# Variants of a minibinder against an actinomycete methyltransferase

The target is a methyltransferase from Actinomycetes, possibly a single domain of it.

Target sequence: MTEADFLDSTRASYDAMALDYDERFRDELAAQTLERAVFAGFAELVRDAGGGPVADVGSGPGRVTAHLHGLGLSVYGIDLSPRMVELARREHPGLRFEEGSMLALDIPDGTLAAVVAWYSTIHIPQERLPDVFAEFHRVLAPGGYALVGFQVGDEQRVYTEAFGHEVSLTFRRWQPDRIAELLAGAGLPVRARTFREPERWEPTPQASLIARKPLPPADDQPAGNQPAGNPAVGNPGAAS

Starting binder sequence: GKKIYTIEFIFKSKAESDRFRDELRGFVEAADDPDDPAIRFFKQIVKVLERASASDETVFTEEFVYDGNTYRVTVRF

In silico complex, binder last:
Amino acid sequence: MTEADFLDSTRASYDAMALDYDERFRDELAAQTLERAVFAGFAELVRDAGGGPVADVGSGPGRVTAHLHGLGLSVYGIDLSPRMVELARREHPGLRFEEGSMLALDIPDGTLAAVVAWYSTIHIPQERLPDVFAEFHRVLAPGGYALVGFQVGDEQRVYTEAFGHEVSLTFRRWQPDRIAELLAGAGLPVRARTFREPERWEPTPQASLIARKPLPPADDQPAGNQPAGNPAVGNPGAAS
Amino acid sequence: GKKIYTIEFIFKSKAESDRFRDELRGFVEAADDPDDPAIRFFKQIVKVLERASASDETVFTEEFVYDGNTYRVTVRF
Repeated sequence: MTEADFLDSTRASYDAMALDYDERFRDELAAQTLERAVFAGFAELVRDAGGGPVADVGSGPGRVTAHLHGLGLSVYGIDLSPRMVELARREHPGLRFEEGSMLALDIPDGTLAAVVAWYSTIHIPQERLPDVFAEFHRVLAPGGYALVGFQVGDEQRVYTEAFGHEVSLTFRRWQPDRIAELLAGAGLPVRARTFREPERWEPTPQASLIARKPLPPADDQPAGNQPAGNPAVGNPGAAS
Repeated sequence: GKKIYTIEFIFKSKAESDRFRDELRGFVEAADDPDDPAIRFFKQIVKVLERASASDETVFTEEFVYDGNTYRVTVRF
């Protein structure tokens, strides 16, 4: 399956079911104590790092975008589905929502304080997750944060119907250690993670990861007058 | 039911952890509703971070029970 094929299929599927999806999940966040605590903690981390713009990628009808806004973040949503964007704008007229793909974000380098992908990487083939996380790294300012939430597992499920609509969706579950490795490989080492056993209505455990784009190290800043042609100060590996 | 939830914090130093703990404590103390479940939960996290900072360990693990569930919190320095 090519990049264009799965993006087109995902977009069309969510376009077809946007209203039903919004109705089904509108109040889910209110019942999720750990997840609300994760969002509140994430908001504090972003403020502590100096604040700035936050992108909620895969925002759907905008419930997480609105929640983060209520926590005081300057957040906007991005979704692949134009129908989801339209719905989100209608439901949250004071917030900004745009059409876009996490594989190619229309965001300048280094401009975001944070990026959020809450259960939105589940349609991306695993071999393309490095590209997604490279985009997250690119758009984040140094010291900016990424929050990724997902269902735990190593399987995929293909759905051809949802809410009475014909769809073509692949839902993927991730192993948290594997996602943490992919984030770290993209320059986004994980700083916090949560794992929750499933509630009765959930088929698998749930996980979240908070990663941070490193700040430039102050102690590695080059001296202004480093002597030319003198590389003699080598540190022999583990001995020092 | 009674479930085990795990939370892991990964800091580059005790100073980084102390800064995060102090910011989280400030958030908890400024909360409009101190009985909000997230606020009560963060009070427990602050206590774990305090004990982790006071220990000589580079990996500190502590458990607490909240609302019938066990939370295993690990702090790595």

All structures and binding effects described here come from computation, and none has been measured.

## F41D

Aspartate replaces Phe41, which sits in the binder's second helix and rests against target Leu34 and Ala37. Binding is modelled for F41D, which hurts it severely. The design has no reliable placement on the target, so its contacts are unknown. A charged group is probably costly to bury against this nonpolar patch. The starting sequence remains the working design.

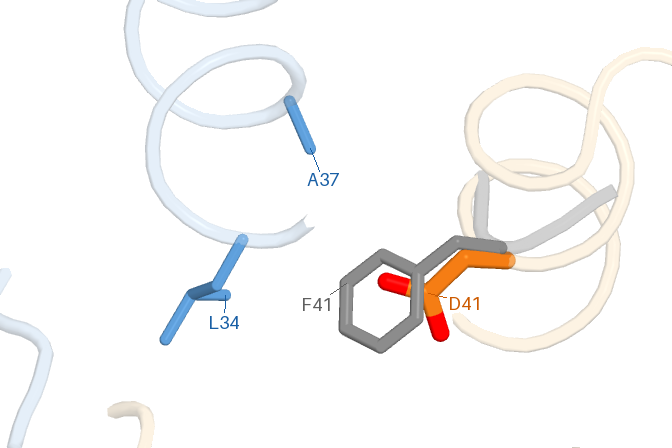
F41D overlaid on the earlier design's pose, with the old side chain in gray, the new one in orange, and target Leu34 and Ala37 in blue. Throughout, dashed lines are the polar contacts of just the one model drawn; the description keeps to bonds found in a majority of the models.

## E23R

In the binder's first helix, Glu23 becomes arginine. The glutamate touches target Asp48 and lies near Glu44, both negative like itself. The predicted call on E23R: far better.

Arg23 forms a salt bridge with target Glu44 and lies against Asp48 and the like-charged Arg47. Elsewhere, binder Glu8 gains packing against target Arg193. Turning repulsion into attraction at this acidic patch likely outweighs the cost of approaching Arg47. E23R enters the working design.

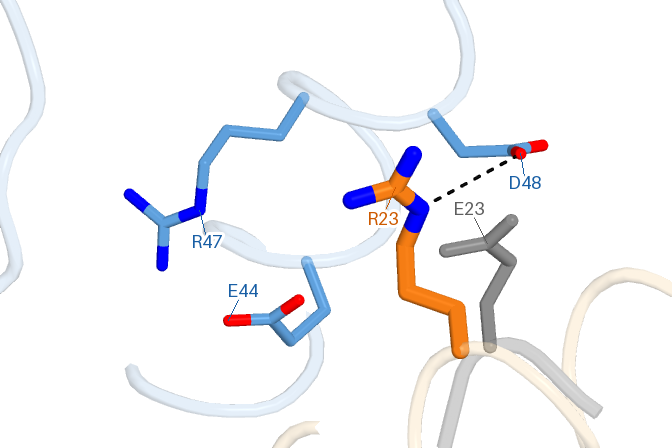
E23R beside target Glu44, Arg47 and Asp48.

## E8Q

Glutamine replaces Glu8 in the binder's first strand, where it meets target Arg193 through backbone hydrogen bonding, packing and a salt bridge. The main point about E8Q is that it leaves the predicted interaction essentially alone. Gln8 loses the salt bridge but keeps the rest, suggesting that the charge is dispensable. The working design retains Glu8.

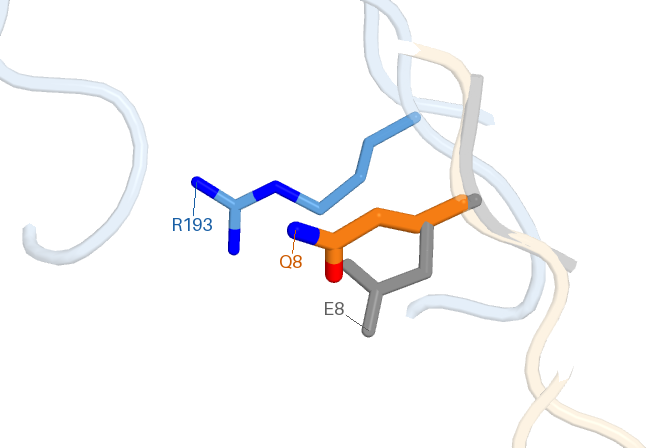
E8Q next to target Arg193.

## E8L

The same binder glutamate, paired with target Arg193, now becomes leucine. After E8L, the computed affinity is lower. Leu8 keeps the backbone bond and packing just as glutamine does, so the missing salt bridge alone cannot explain the drop. A polar side chain may simply be a better neighbor for the charged arginine. The edit is set aside.

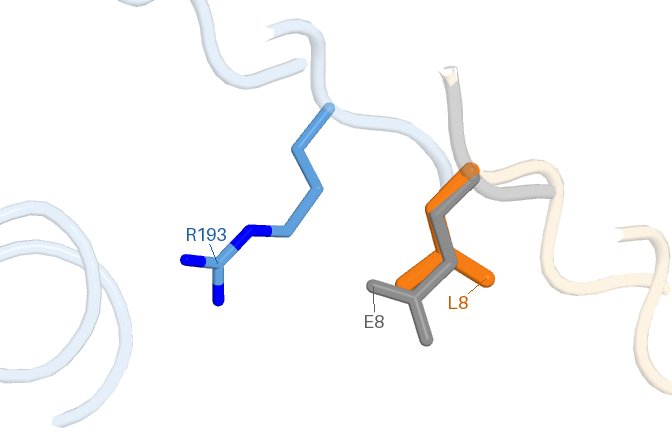
E8L next to target Arg193.

## K3R

Arginine replaces Lys3, near the start of the binder's first strand. The lysine touches target Glu197 and hydrogen bonds to the backbone of Pro198. Binding is modelled for K3R, which neither helps nor hurts appreciably. Arg3 lies along target Glu197 and Glu199 and trades the hydrogen bond for a salt bridge to Glu199, apparently an even exchange. Lys3 stays.

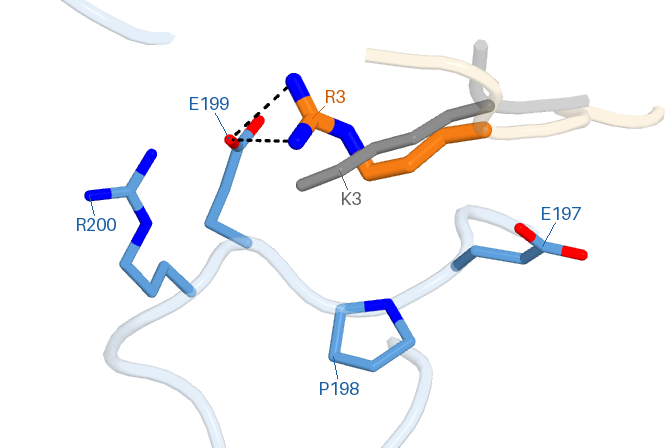
K3R with target Glu197, Pro198, Glu199 and Arg200.

## F27R

Phe27, on the binder's first helix, leans on target Glu44 and is changed to arginine. The computed verdict on F27R: better.

Arg27 touches target Ala40 and forms a salt bridge with Glu44, although it also approaches the positive Arg47. A flexible side chain plausibly fits this charged helix surface better than a rigid aromatic ring, and the gain need not come from the salt bridge itself. F27R joins E23R in the working design.

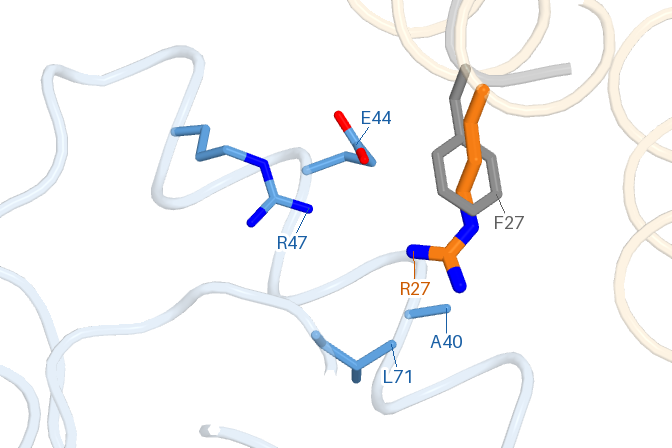
F27R among target Ala40, Glu44, Arg47 and Leu71.

## Y5L

Leucine replaces Tyr5 in the binder's first strand. The tyrosine contacts target Leu34, Arg196 and Glu197 and hydrogen bonds to Glu199. What matters about Y5L is that it weakens the modelled interaction.

Leu5 still reaches target Leu34 and Arg196, but the hydrogen bond is gone and the binder shifts. Binder Lys3, Lys12 and Glu16 lose contacts with target Glu197, Arg191 and Arg212, respectively, while binder Phe42 gains contact with target Gly41 and Glu44. A polar link to the target loop may help hold the binder in place. The working design keeps Tyr5.

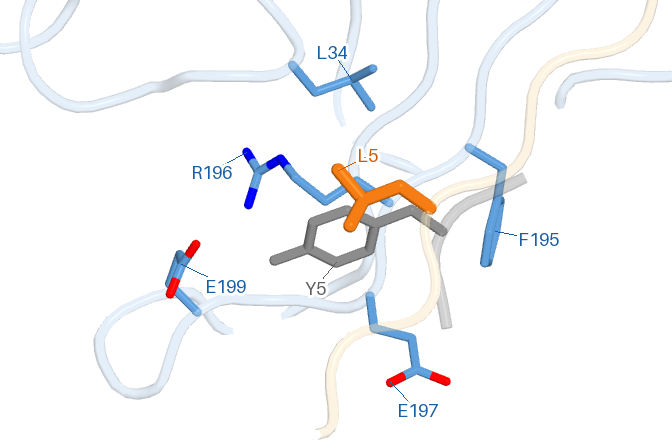
Y5L with target Leu34, Phe195, Arg196, Glu197 and Glu199.

## N69K

Asn69, in the binder's third strand, has no consistent contact with the target and becomes lysine. After N69K, the expected affinity is about the same. Lys69 only grazes target Glu199, so it is probably too peripheral to matter. The edit is not carried forward.

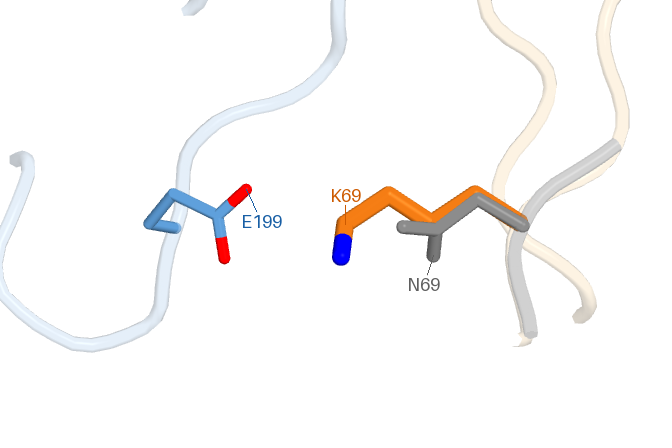
N69K near target Glu199.

## F9Q

Glutamine replaces Phe9, a residue of the binder's first strand that just brushes target Arg191 and Ala192. Binding is computed for F9Q, which has little effect either way. Gln9 settles against target Ala192, and binder Arg27 gains a hydrogen bond to the backbone of target Leu71. The ring seems to add little at the interface. Phe9 remains.

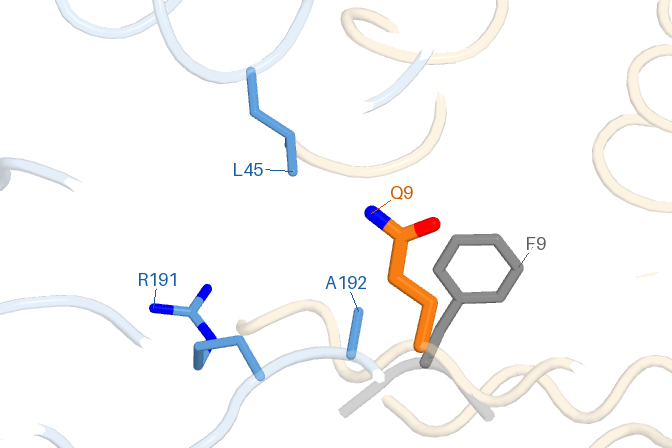
F9Q with target Leu45, Arg191 and Ala192.

## F20Y

This design adds a hydroxyl to Phe20, which extends from the binder's first helix onto target Gly41 and Leu45. The predicted call on F20Y: no real difference.

Tyr20 keeps those contacts, touches target Glu44 and hydrogen bonds to the Gly41 backbone. Binder Phe42 also reaches Gly41, and binder Lys12 no longer sits close to the like-charged target Arg191. The new hydrogen bond may only repay the cost of removing water from the hydroxyl. Phe20 is retained.

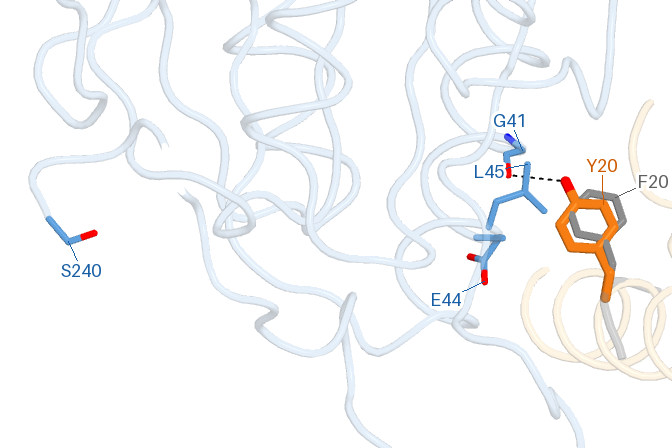
F20Y with target Gly41, Glu44, Leu45 and Ser240.

## F9Y

Binder Phe9, in light contact with target Arg191 and Ala192, is changed to tyrosine. The thing to note about F9Y is that it leaves the predicted interaction much as it is. Like glutamine, tyrosine rests on target Ala192, which suggests a position that tolerates quite different side chains. The working design is unchanged.

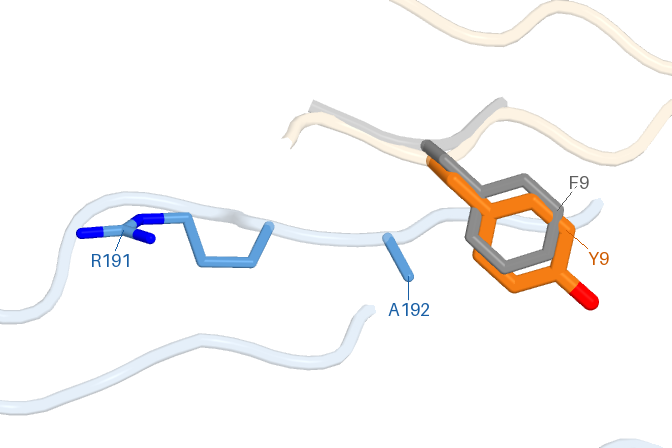
F9Y beside target Arg191 and Ala192.

## R27M

Methionine replaces binder Arg27, which touches target Ala40, pairs with Glu44 and lies near Arg47. After R27M, the modelled affinity is roughly the same.

Met27 lies against target Glu44, with neither the salt bridge nor the repulsion from Arg47. Binder Phe20 and Arg23 lose packing against target Gly41 and Glu44, respectively. Since a neutral residue matches arginine, length and flexibility probably count for more here than charge. Arg27 stays.

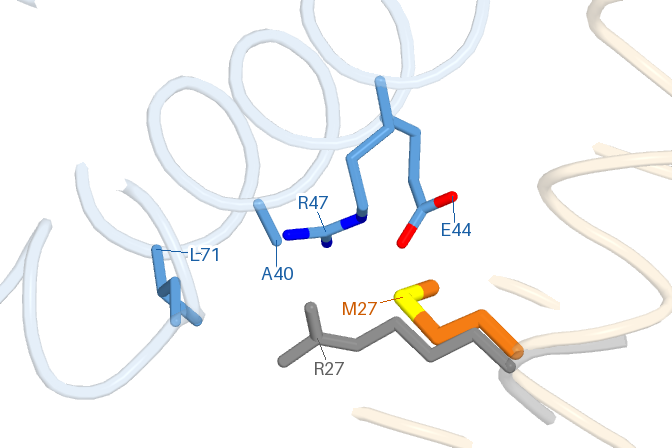
R27M among target Ala40, Glu44, Arg47 and Leu71.

## F41L

In the binder's second helix, leucine takes the place of Phe41, which covers target Leu34 and Ala37. Binding is modelled for F41L, which helps it.

Leu41 contacts target Thr33. Binder Pro37 and Ala38 now reach target Thr33 and Ala37, respectively, and the backbone of binder Ile4 hydrogen bonds to target Glu197. A smaller side chain that is still nonpolar may let the helix sit closer. F41L is added to the working design.

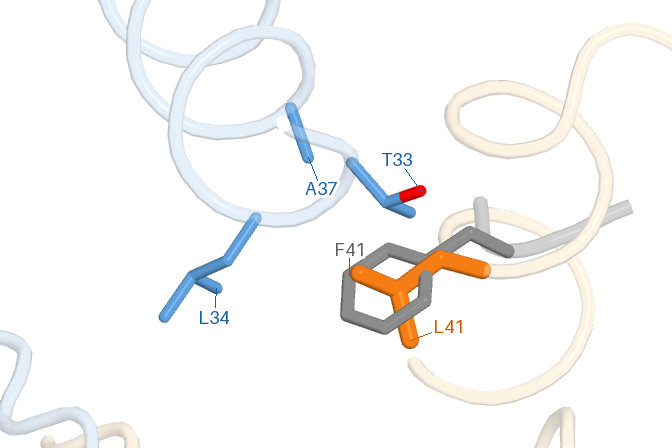
F41L facing target Thr33, Leu34 and Ala37.

## F42L

The neighboring binder residue, Phe42, lies over target Ala37 and Ala40 and also becomes leucine. The computed verdict on F42L: better.

Leu42 touches only target Ala37. That alanine gains contact with binder Leu41 and loses it with binder Ala38, while binder Arg27 comes against target Leu71. The target's small side chains likely form a flat surface where less bulk lets the surrounding residues fit better. F42L is carried forward.

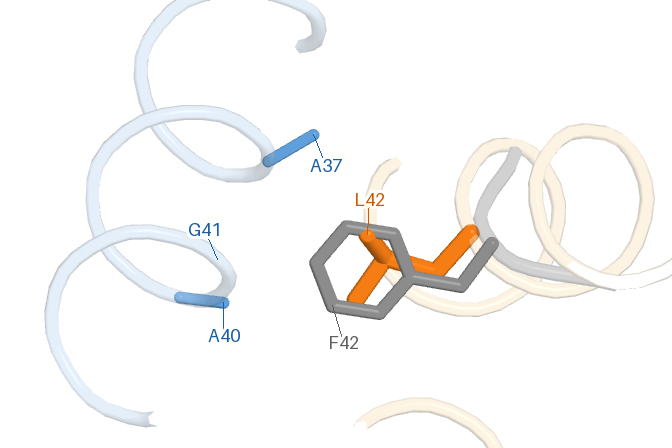
F42L facing target Ala37, Ala40 and Gly41.

## A38P

Proline replaces Ala38, which sits early in the binder's second helix and now touches target Arg36. The main point about A38P is that the computed interaction hardly changes. Pro38 contacts target Arg36 and Ala37. Proline is often tolerated in the first turn of a helix, which may explain why it costs nothing evident. The working design keeps Ala38.

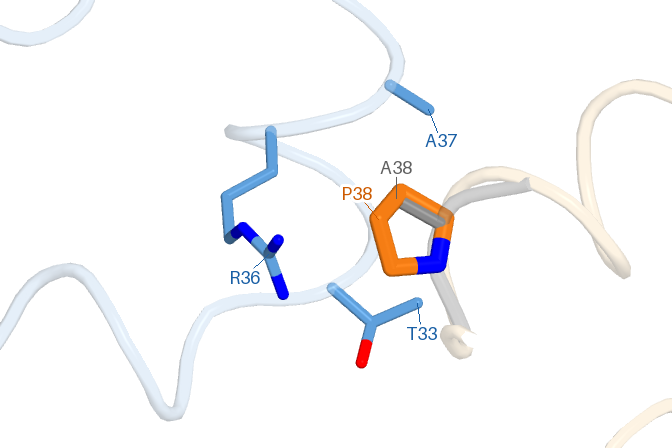
A38P with target Thr33, Arg36 and Ala37.

## Y5N

Binder Tyr5, here resting on target Arg196 and hydrogen bonded to Glu199, becomes asparagine. After Y5N, the predicted affinity is about the same. Asn5 still touches target Arg196 and hydrogen bonds to the backbone of Glu197. The contrast with leucine suggests that a bond to this loop matters more than the ring, though the two edits are made on different working designs. Tyr5 remains.

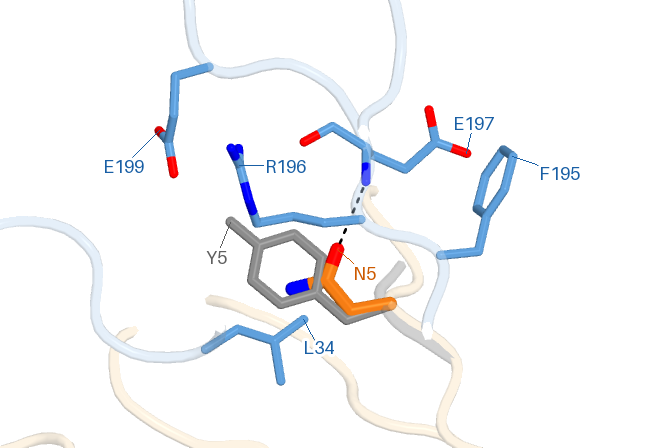
Y5N with target Leu34, Phe195, Arg196, Glu197 and Glu199.

## L41V

Valine replaces binder Leu41, which now sits against target Thr33, Leu34 and Ala37. Binding is computed for L41V, which brings no clear gain or loss. Val41 only skims target Thr33 and Ala37, while binder Tyr5 picks up contact with target Leu34, perhaps compensating for the shorter side chain. Leu41 is retained.

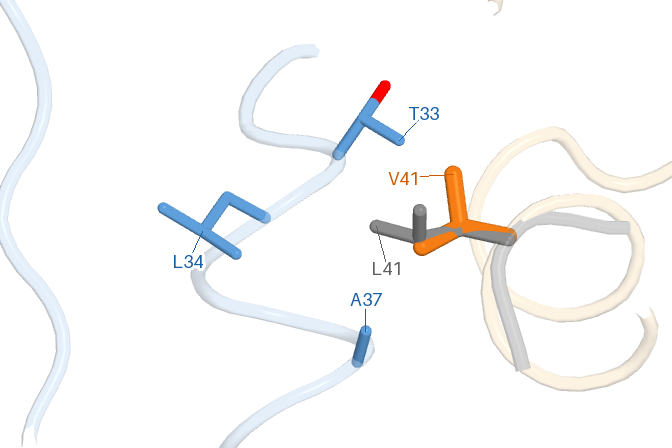
L41V facing target Thr33, Leu34 and Ala37.

## The resulting design

The best design of the series carries E23R, F27R, F41L and F42L. It is predicted to bind far better than the starting sequence, and its interface is modelled with confidence.

Final binder sequence: GKKIYTIEFIFKSKAESDRFRDRLRGRVEAADDPDDPAIRLLKQIVKVLERASASDETVFTEEFVYDGNTYRVTVRF

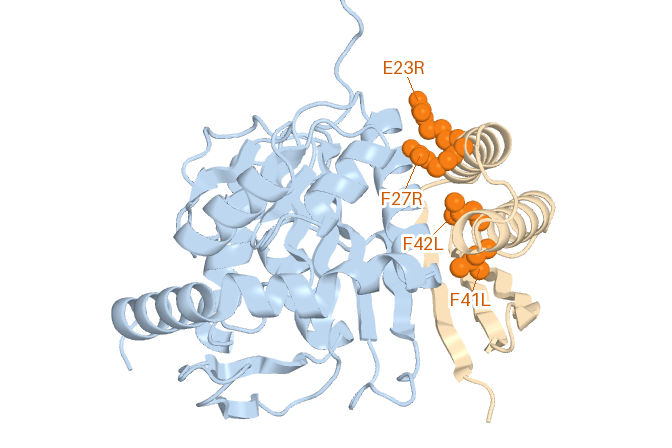
The whole final complex, with the target in pale blue, the binder in pale orange, and side chains that differ from the start as orange spheres.

## What the predictions favor

The binder's first strand pairs with the target's strand, joining the backbones of Thr6, Glu8 and Ile10 to those of target Phe195, Arg193 and Arg191. Along it, the predictions favor a polar residue at position 8 (glutamate or glutamine) and a hydrogen-bonding one at position 5 (tyrosine or asparagine). Binder positions 3, 9 and the outlying 69 tolerate the substitutions tried.

The binder's first helix faces target Glu44 and Asp48. Arginine is strongly favored over glutamate at position 23, and position 27 prefers a long, flexible side chain, either arginine or methionine. Phenylalanine and tyrosine serve about equally at position 20, over target Gly41 and Leu45.

The binder's second helix meets the largely nonpolar surface around target Leu34 and Ala37. Aliphatic residues of moderate size are favored there: leucine or valine at position 41, and leucine at 42.

In the binder, the predictions argue most strongly against aspartate at 41 and glutamate at 23. They also disfavor leucine at 5 and 8, and phenylalanine at 27, 41 and 42.